# Response regulator receiver protein: questions put to a minibinder

The target is a response regulator receiver protein from Euryarchaeota.

Target sequence: MLDANILIVEDEFIEAADLKKRLERLGYSVSGIVGTGEAAIQKAEELFPDLILMDIMLKGSMNGIQAADQIMEKSDIPVIYLTAYYDNDTLEKAKKTAPYGYIIKPYEDMGLRSAIEMAVYNHHNEQRLKNSAKVLKFSSEMLKEINR

Starting binder: DKKKRKLISLFKRLRNLFFEAAEQYYENLNFDDFESFLDAAEKTDEIFDLFDEIFALFYKYIFLNDDDDDDDFDDFAEEVEFLLDKVEKLLRR

Every structure and every outcome below is computed, not measured, so each statement about binding is a prediction.

## Lys4Leu/Tyr26Lys/Phe37Ser/Phe55Met

Q: Does Lys4Leu/Tyr26Lys/Phe37Ser/Phe55Met render the binder less effective at binding the target than the parent, the best design so far?

A: Yes, far less effective, by prediction, and the parent stays. In the parent, helix 1 places Lys4 on the target's Ile146 and Tyr26 on its Leu129. Helix 2 places Phe37 against Met118, Tyr121 and Asn122, and Phe55 against Ser132, Val135 and Leu136. With the edits, the model no longer settles on a placement, so no new contacts can be read. Losing the aromatic bulk of Phe37 to a small, polar serine may contribute, but four edits came together.

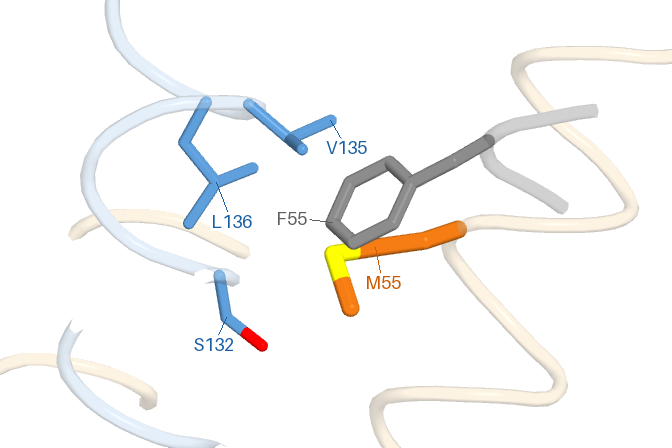
Close-up of Phe55Met, with the old side chain gray, the new one orange and the target's Ser132, Val135 and Leu136 blue. Here and below, any dashes link polar atoms that lie close in one sampled model; the description keeps to bonds found in a majority of the models.

## Phe11Ser/Phe48Gln

Q: Verdict on Phe11Ser/Phe48Gln?

A: Detrimental, according to the model; the parent stays. Phe11, on helix 1, covers the target's Leu136, Ser139, Ser140 and Leu143, while Ser11 keeps only a faint touch on Leu143. On helix 2, Gln48 holds on to Arg128 but lets go of Leu129 and Ser132. A new hydrogen bond from Tyr25 to the target's Asn122 does not make up the difference. Serine is probably too small and polar to replace a phenylalanine here, though the pair was tried together.

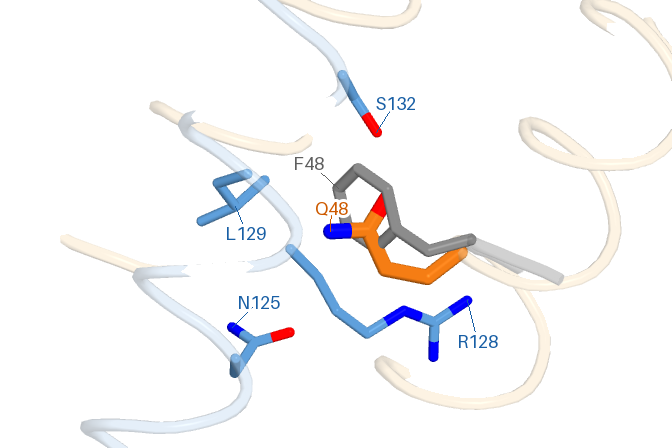
Close-up of Phe48Gln, with the target's Asn125, Arg128, Leu129 and Ser132.

## Leu14Ile/Phe18His/Tyr25Asn/Asp45Asn

Q: Does Leu14Ile/Phe18His/Tyr25Asn/Asp45Asn bring about stronger binding than that of the parent?

A: No, predicted binding weakens, and the parent stays. Three edits lie on helix 1: Leu14 meets the target's Leu136, Phe18 meets Leu129, Ser132, Ala133 and Leu136, and Tyr25 reaches Asn122, Asn125 and Leu129. On helix 2, Asp45 forms a salt bridge with the target's Arg128. No dependable placement emerges for the edited binder. Asparagine has no charge to offer Arg128, which may be part of the loss, but nothing separates the four edits.

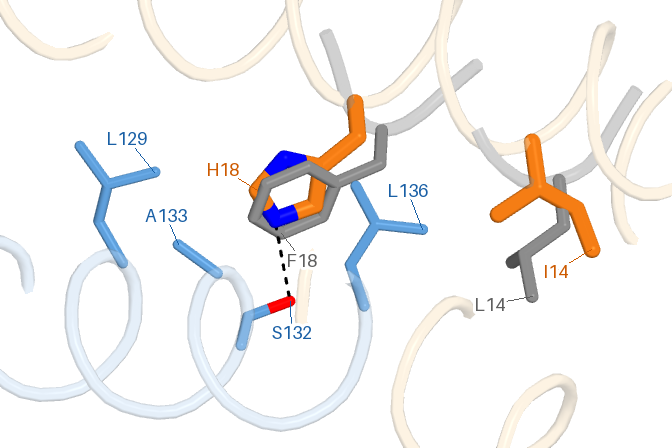
Close-up of Phe18His and Leu14Ile, with the target's Leu129, Ser132, Ala133 and Leu136.

## Phe18Met/Asp45Glu

Q: Does Phe18Met/Asp45Glu render the binder less effective at binding the target?

A: Yes, far less effective in the model's estimate; the parent stays. Both replacements look mild: Met18 is still hydrophobic and Glu45 still negative. Even so, the model finds no trustworthy placement, so the contacts cannot say why. One inference is that methionine, lacking an aromatic ring, is a poor stand-in for Phe18 against the target's Leu129 and Leu136. The longer Glu45 could equally be at fault.

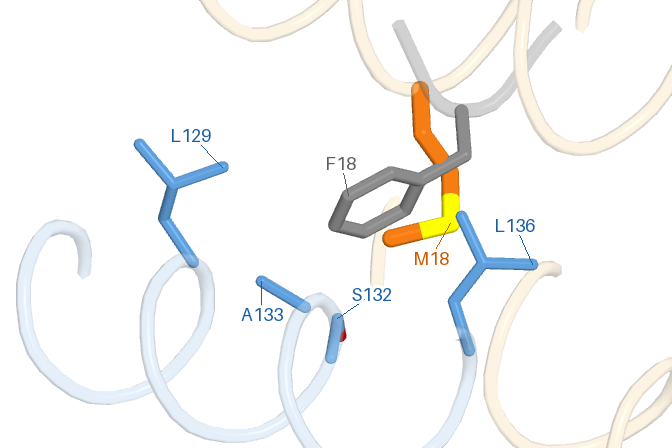
Close-up of Phe18Met, with the target's Leu129, Ser132, Ala133 and Leu136.

## Phe34Gln/Phe63Asp

Q: Verdict on Phe34Gln/Phe63Asp?

A: Detrimental, the prediction says, so the parent stays. Both residues are on helix 2. Phe34 rests on the target's Ser114, Glu117 and Met118; Gln34 keeps Ser114 and gains a hydrogen bond to Glu117, but loses Met118. Phe63 sits against Phe138 and Met142, and Asp63 holds neither. A charged side chain is likely to be unwelcome beside such greasy neighbors, though the share of each edit is unknown.

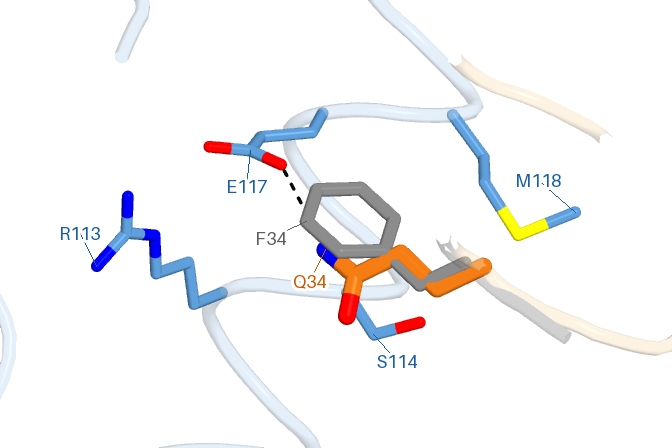
Close-up of Phe34Gln, with the target's Arg113, Ser114, Glu117 and Met118.

## Arg15Gln/Tyr25Val

Q: Does Arg15Gln/Tyr25Val bring about stronger binding than that of the parent?

A: Yes, stronger binding is predicted, and this design becomes the parent. Both edits are on helix 1. Gln15 stays on the target's Leu136, as Arg15 did. Val25 gives up the tyrosine's hydrogen bond to the backbone of Asn122, keeps Asn125 and Leu129, and adds Glu126. Nearby, the binder's Leu29 now meets Asn122. Valine's hydrophobic side chain plausibly suits Leu129, but the gain belongs to the pair.

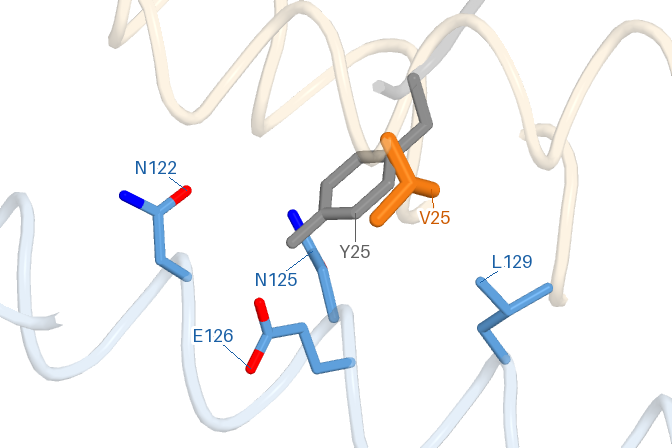
Close-up of Tyr25Val, with the target's Asn122, Asn125, Glu126 and Leu129.

## Leu14Phe/Phe37Val

Q: Does Leu14Phe/Phe37Val render the binder less effective at binding the target?

A: Yes, far less effective, as modelled; the parent stays. On helix 1, Phe14 loses the leucine's hold on the target's Leu136, and Phe11 and Gln15 leave that residue too. On helix 2, Val37 keeps Met118 but drops Tyr121 and Asn122. Lys4 gains a hydrogen bond to the backbone of Asn147, and Leu7 moves from Leu143 to Ile146. Valine is probably too small to cover what Phe37 covers, yet Phe14 may matter as much.

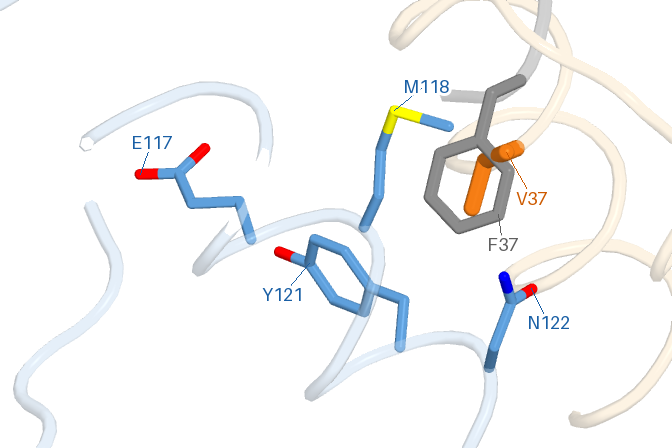
Close-up of Phe37Val, with the target's Glu117, Met118, Tyr121 and Asn122.

## Ala21Phe/Leu29Arg

Q: Verdict on Ala21Phe/Leu29Arg?

A: Beneficial, by prediction, and the new design becomes the parent. Ala21, on helix 1, has no lasting contact; Phe21 lands on the target's Leu129. At the end of the same helix, Leu29 touches only Asn122. Arg29 forms a salt bridge with Glu126, a side-chain hydrogen bond to the backbone of Pro99 and a contact with Tyr100, while its own backbone bonds to Asn122. Opposite charges at Glu126 and added hydrophobic surface at Leu129 both fit the gain, and neither can be credited alone.

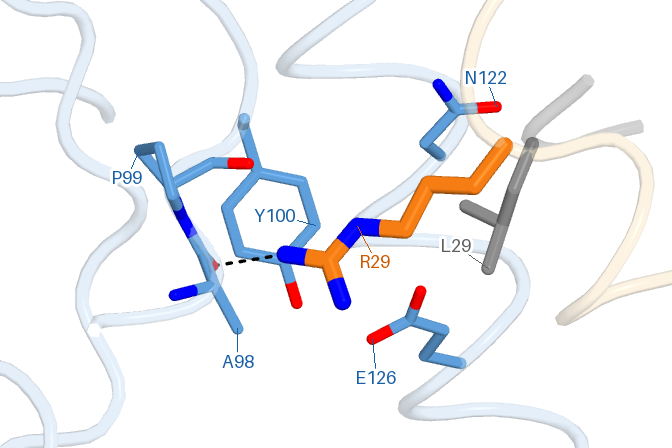
Close-up of Leu29Arg, with the target's Ala98, Pro99, Tyr100, Asn122 and Glu126.

## Phe18Val/Tyr26Gln

Q: Does Phe18Val/Tyr26Gln bring about stronger binding than that of the parent?

A: No, binding is predicted to weaken greatly, and the parent stays. On helix 1, Val18 keeps the target's Leu136 but abandons Leu129, Ser132 and Ala133. Tyr26 lies on Glu126 and Leu129, and Gln26 holds neither. The likeliest reading is lost bulk: both smaller side chains leave Leu129 less covered.

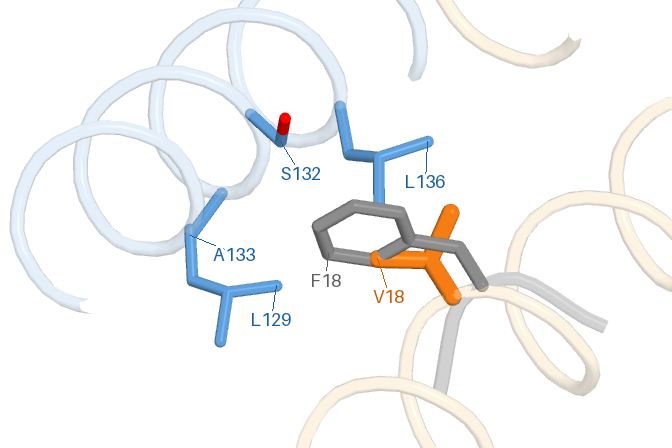
Close-up of Phe18Val, with the target's Leu129, Ser132, Ala133 and Leu136.

## Gln15Thr/Phe37Tyr

Q: Does Gln15Thr/Phe37Tyr render the binder less effective at binding the target?

A: No; about equally effective, the model suggests, and the parent stays. Gln15 only grazes the target's Leu136 and Ser140, and Thr15 grazes Leu136 alone. On helix 2, Tyr37 keeps Met118 and Tyr121 and adds a hydrogen bond to the backbone of Glu117. Tyrosine retains the aromatic ring, which may be why this exchange is tolerated.

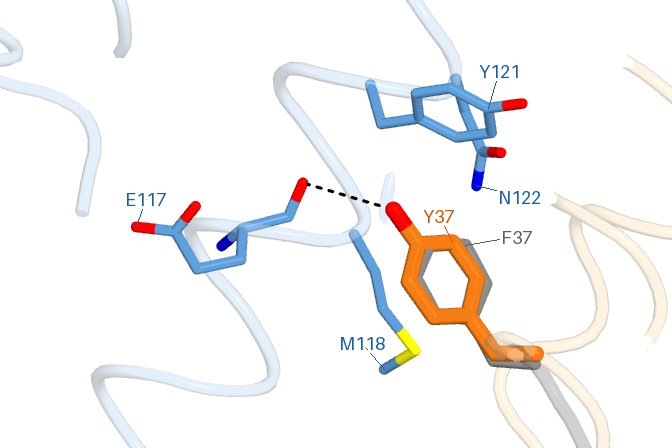
Close-up of Phe37Tyr, with the target's Glu117, Met118, Tyr121 and Asn122.

## Arg29Ile/Ala41Val

Q: Verdict on Arg29Ile/Ala41Val?

A: Roughly neutral, as predicted; the parent stays. Ile29 loses the salt bridge to the target's Glu126 and the contacts with Pro99 and Tyr100, keeping only Asn122. On helix 2, Val41 preserves both the packing on Tyr121 and the backbone hydrogen bond to it. The contacts alone do not explain why so large a loss at position 29 costs so little.

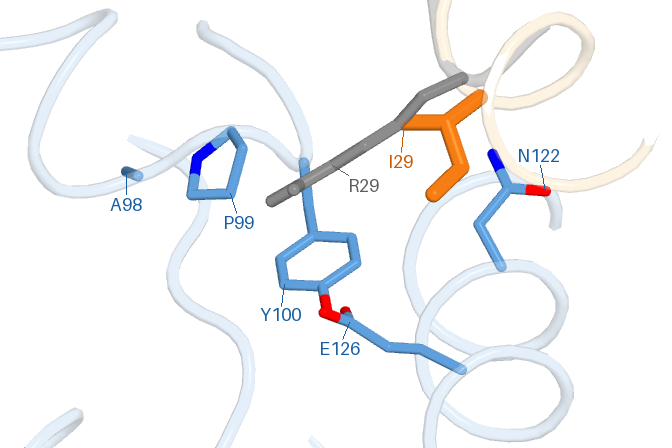
Close-up of Arg29Ile, with the target's Ala98, Pro99, Tyr100, Asn122 and Glu126.

## Ala22Val/Arg29Tyr/Phe37Leu/Ala41Leu

Q: Does Ala22Val/Arg29Tyr/Phe37Leu/Ala41Leu bring about stronger binding than that of the parent?

A: No, it is expected to bind far more weakly, and the parent stays. On helix 1, Val22 merely grazes the target's Leu129, and Tyr29 keeps Asn122 but loses the salt bridge to Glu126. On helix 2, Leu37 still covers Met118 and Tyr121 and adds Glu117, while Leu41 loses its backbone hydrogen bond to Tyr121. The larger side chain at 41 may crowd that spot, but four edits share the blame.

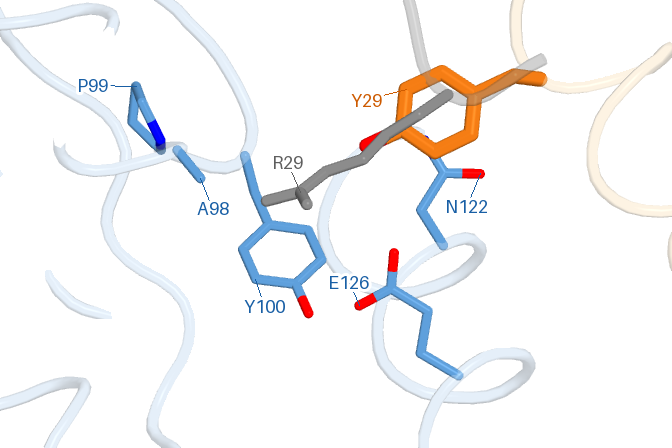
Close-up of Arg29Tyr, with the target's Ala98, Pro99, Tyr100, Asn122 and Glu126.

## Phe11His/Arg29Leu/Phe48Gln/Phe55Met

Q: Does Phe11His/Arg29Leu/Phe48Gln/Phe55Met render the binder less effective at binding the target?

A: No; the prediction is about equal, and the parent stays. On helix 1, His11 keeps all four of the phenylalanine's neighbors and adds a hydrogen bond to the target's Ser139, while Leu29 retains only Asn122. On helix 2, Gln48 gives up Asn125 and Leu129 but bonds to Ser132, and Met55 keeps Ser132 and Leu136 and adds Val135. Histidine is aromatic and polar, which plausibly suits a patch of leucines and serines.

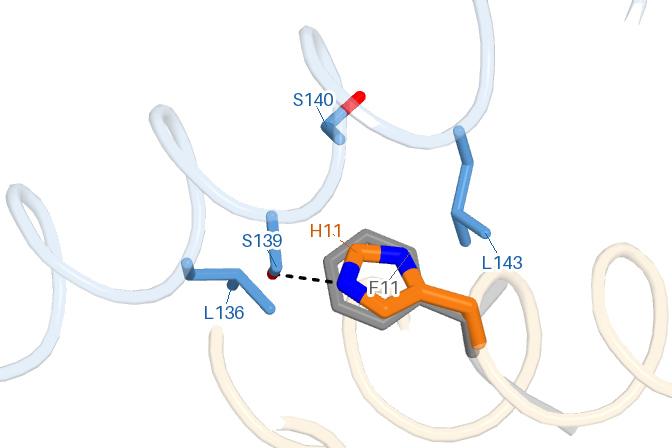
Close-up of Phe11His, with the target's Leu136, Ser139, Ser140 and Leu143.

## Ile8Leu/Asp33Gln

Q: Verdict on Ile8Leu/Asp33Gln?

A: About neutral, in the model's view; the parent stays. On helix 1, Leu8 keeps the target's Asn147 and adds Leu143. Asp33, in the loop between the helices, grazes Met118, and Gln33 touches nothing steadily. Leucine and isoleucine are similar in size and greasiness, so a small effect is unsurprising.

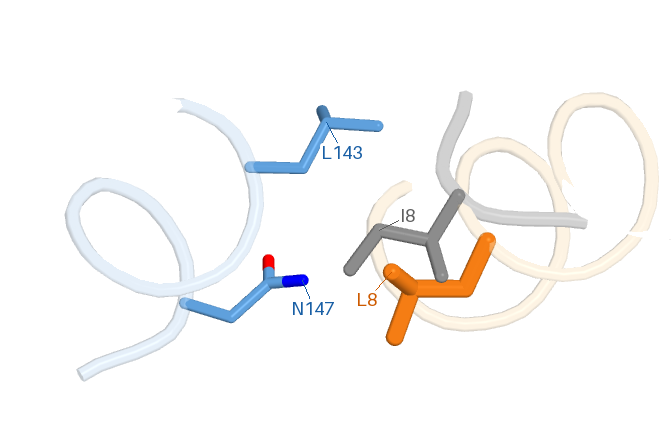
Close-up of Ile8Leu, with the target's Leu143 and Asn147.

## Tyr26Arg/Ile62Phe

Q: Does Tyr26Arg/Ile62Phe bring about stronger binding than that of the parent?

A: Yes, stronger binding is predicted, and this design becomes the parent. On helix 1, Arg26 stays on the target's Leu129 and forms a salt bridge with Glu126. On helix 2, Ile62 grazes Leu143, whereas Phe62 covers Met142, Leu143 and Ile146. The larger hydrophobic side chain fits this greasy patch, and the new charge pair may help too; the two effects are not separated.

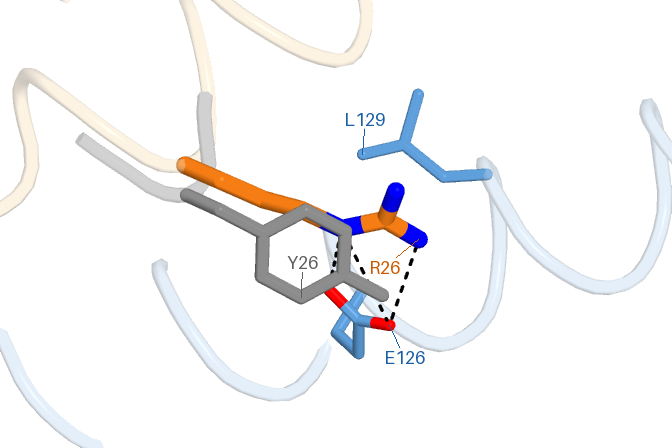
Close-up of Tyr26Arg, with the target's Glu126 and Leu129.

## Asn28Leu/Ser36Glu/Phe63Leu/Leu83Asp

Q: Does Asn28Leu/Ser36Glu/Phe63Leu/Leu83Asp render the binder less effective at binding the target?

A: No, more effective, by prediction, and it becomes the parent. On helix 1, Asn28 has no steady contact, and Leu28 meets the target's Tyr121. On helix 2, Leu63 loses Phe138 and Met142, while Glu36, like Asp83 in a later loop, touches nothing steadily. The whole binder also shifts: Phe21 gains Asn125 and Arg128, and Arg26 loses its salt bridge. Leu28 offers a hydrophobic surface to Tyr121, but the shift prevents assigning the gain to it.

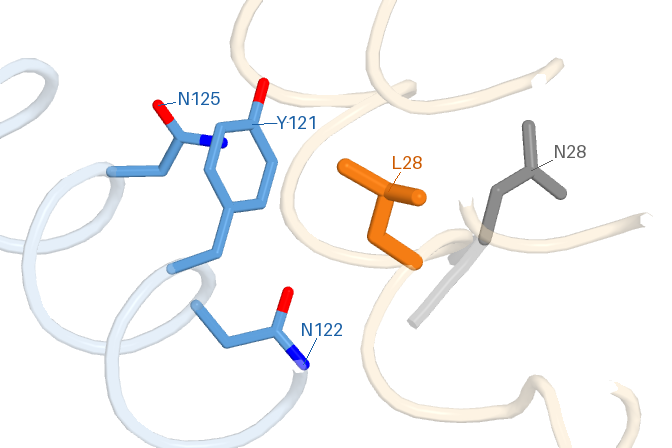
Close-up of Asn28Leu, with the target's Tyr121, Asn122 and Asn125.

## Arg29Asn/Phe62Ala

Q: Verdict on Arg29Asn/Phe62Ala?

A: Strongly detrimental, the model predicts; the parent stays. On helix 1, Asn29 keeps the target's Asn122 but loses the salt bridge to Glu126 and the bonds to the backbone of Ala98 and Pro99. On helix 2, Ala62 keeps Met142 and loses Ile146. Alanine's small side chain probably leaves greasy surface uncovered, though Asn29 may also contribute.

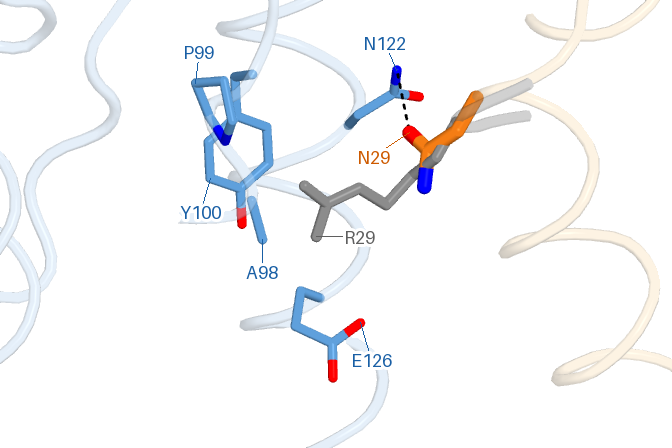
Close-up of Arg29Asn, with the target's Ala98, Pro99, Tyr100, Asn122 and Glu126.

## Phe34Trp/Phe58Lys

Q: Does Phe34Trp/Phe58Lys bring about stronger binding than that of the parent?

A: No, predicted binding weakens, and the parent stays. Both edits are on helix 2. Trp34 keeps the target's Ser114, Glu117 and Met118. Lys58 bonds to the backbone of Ser139 but loses Met142, and the binder's Phe82 comes away from Leu136, Lys137 and Ser140. A charged lysine is plausibly a poor partner for Met142, though Trp34 is not cleared.

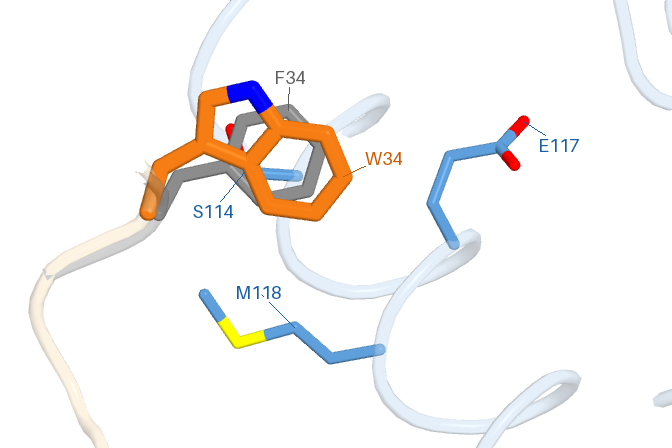
Close-up of Phe34Trp, with the target's Ser114, Glu117 and Met118.

## The design that stands

The best design is the parent left by Asn28Leu/Ser36Glu/Phe63Leu/Leu83Asp, predicted to be far better than the start.

Final binder: DKKKRKLISLFKRLQNLFFEFAEQVRELRNFDDFEEFLDAAEKTDEIFDLFDEIFALFYKYFLLNDDDDDDDFDDFAEEVEFDLDKVEKLLRR

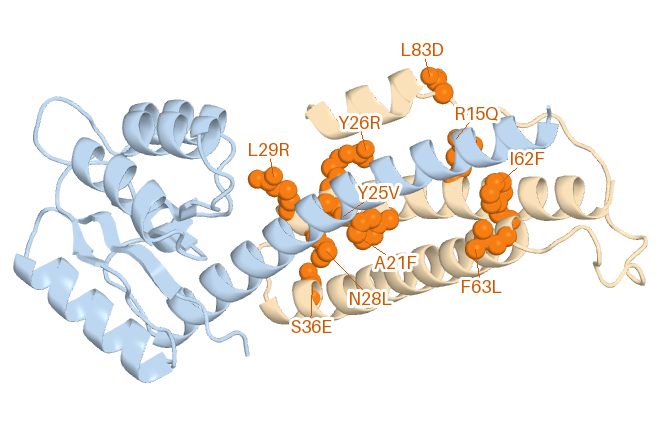
The whole final complex, target pale blue and binder pale orange, with the side chains that differ from the start as orange spheres.

## What this target wants from a binder

The predictions favor two helices that lay hydrophobic, often aromatic, side chains along the target's helices. On helix 1, Phe18 is the one to keep: histidine, methionine and valine all appear in weakened designs, though never alone. Position 11 seems to want an aromatic, since histidine is tolerated in company and serine is not. Phe21 and Leu28 arrive with gains.

On helix 2, position 37 favors an aromatic ring: tyrosine holds level, while serine, valine and leucine all sit in much weaker combinations. Phe34 is best left alone, and phenylalanine at 62 looks better than isoleucine or alanine. Positions 48 and 55 are more forgiving, since Gln48 and Met55 also occur in a design that holds level.

Charge belongs at the edges. Asp45 faces Arg128, and both replacements tried there accompany losses. Arg29 can pair with Glu126, but isoleucine and leucine do about as well in combination, so that salt bridge looks helpful rather than essential.

What to avoid, on these predictions, is a small or polar side chain where a phenylalanine covers greasy surface, and a charge set against Met142. Because every step joined at least two edits, these are leanings to test one edit at a time.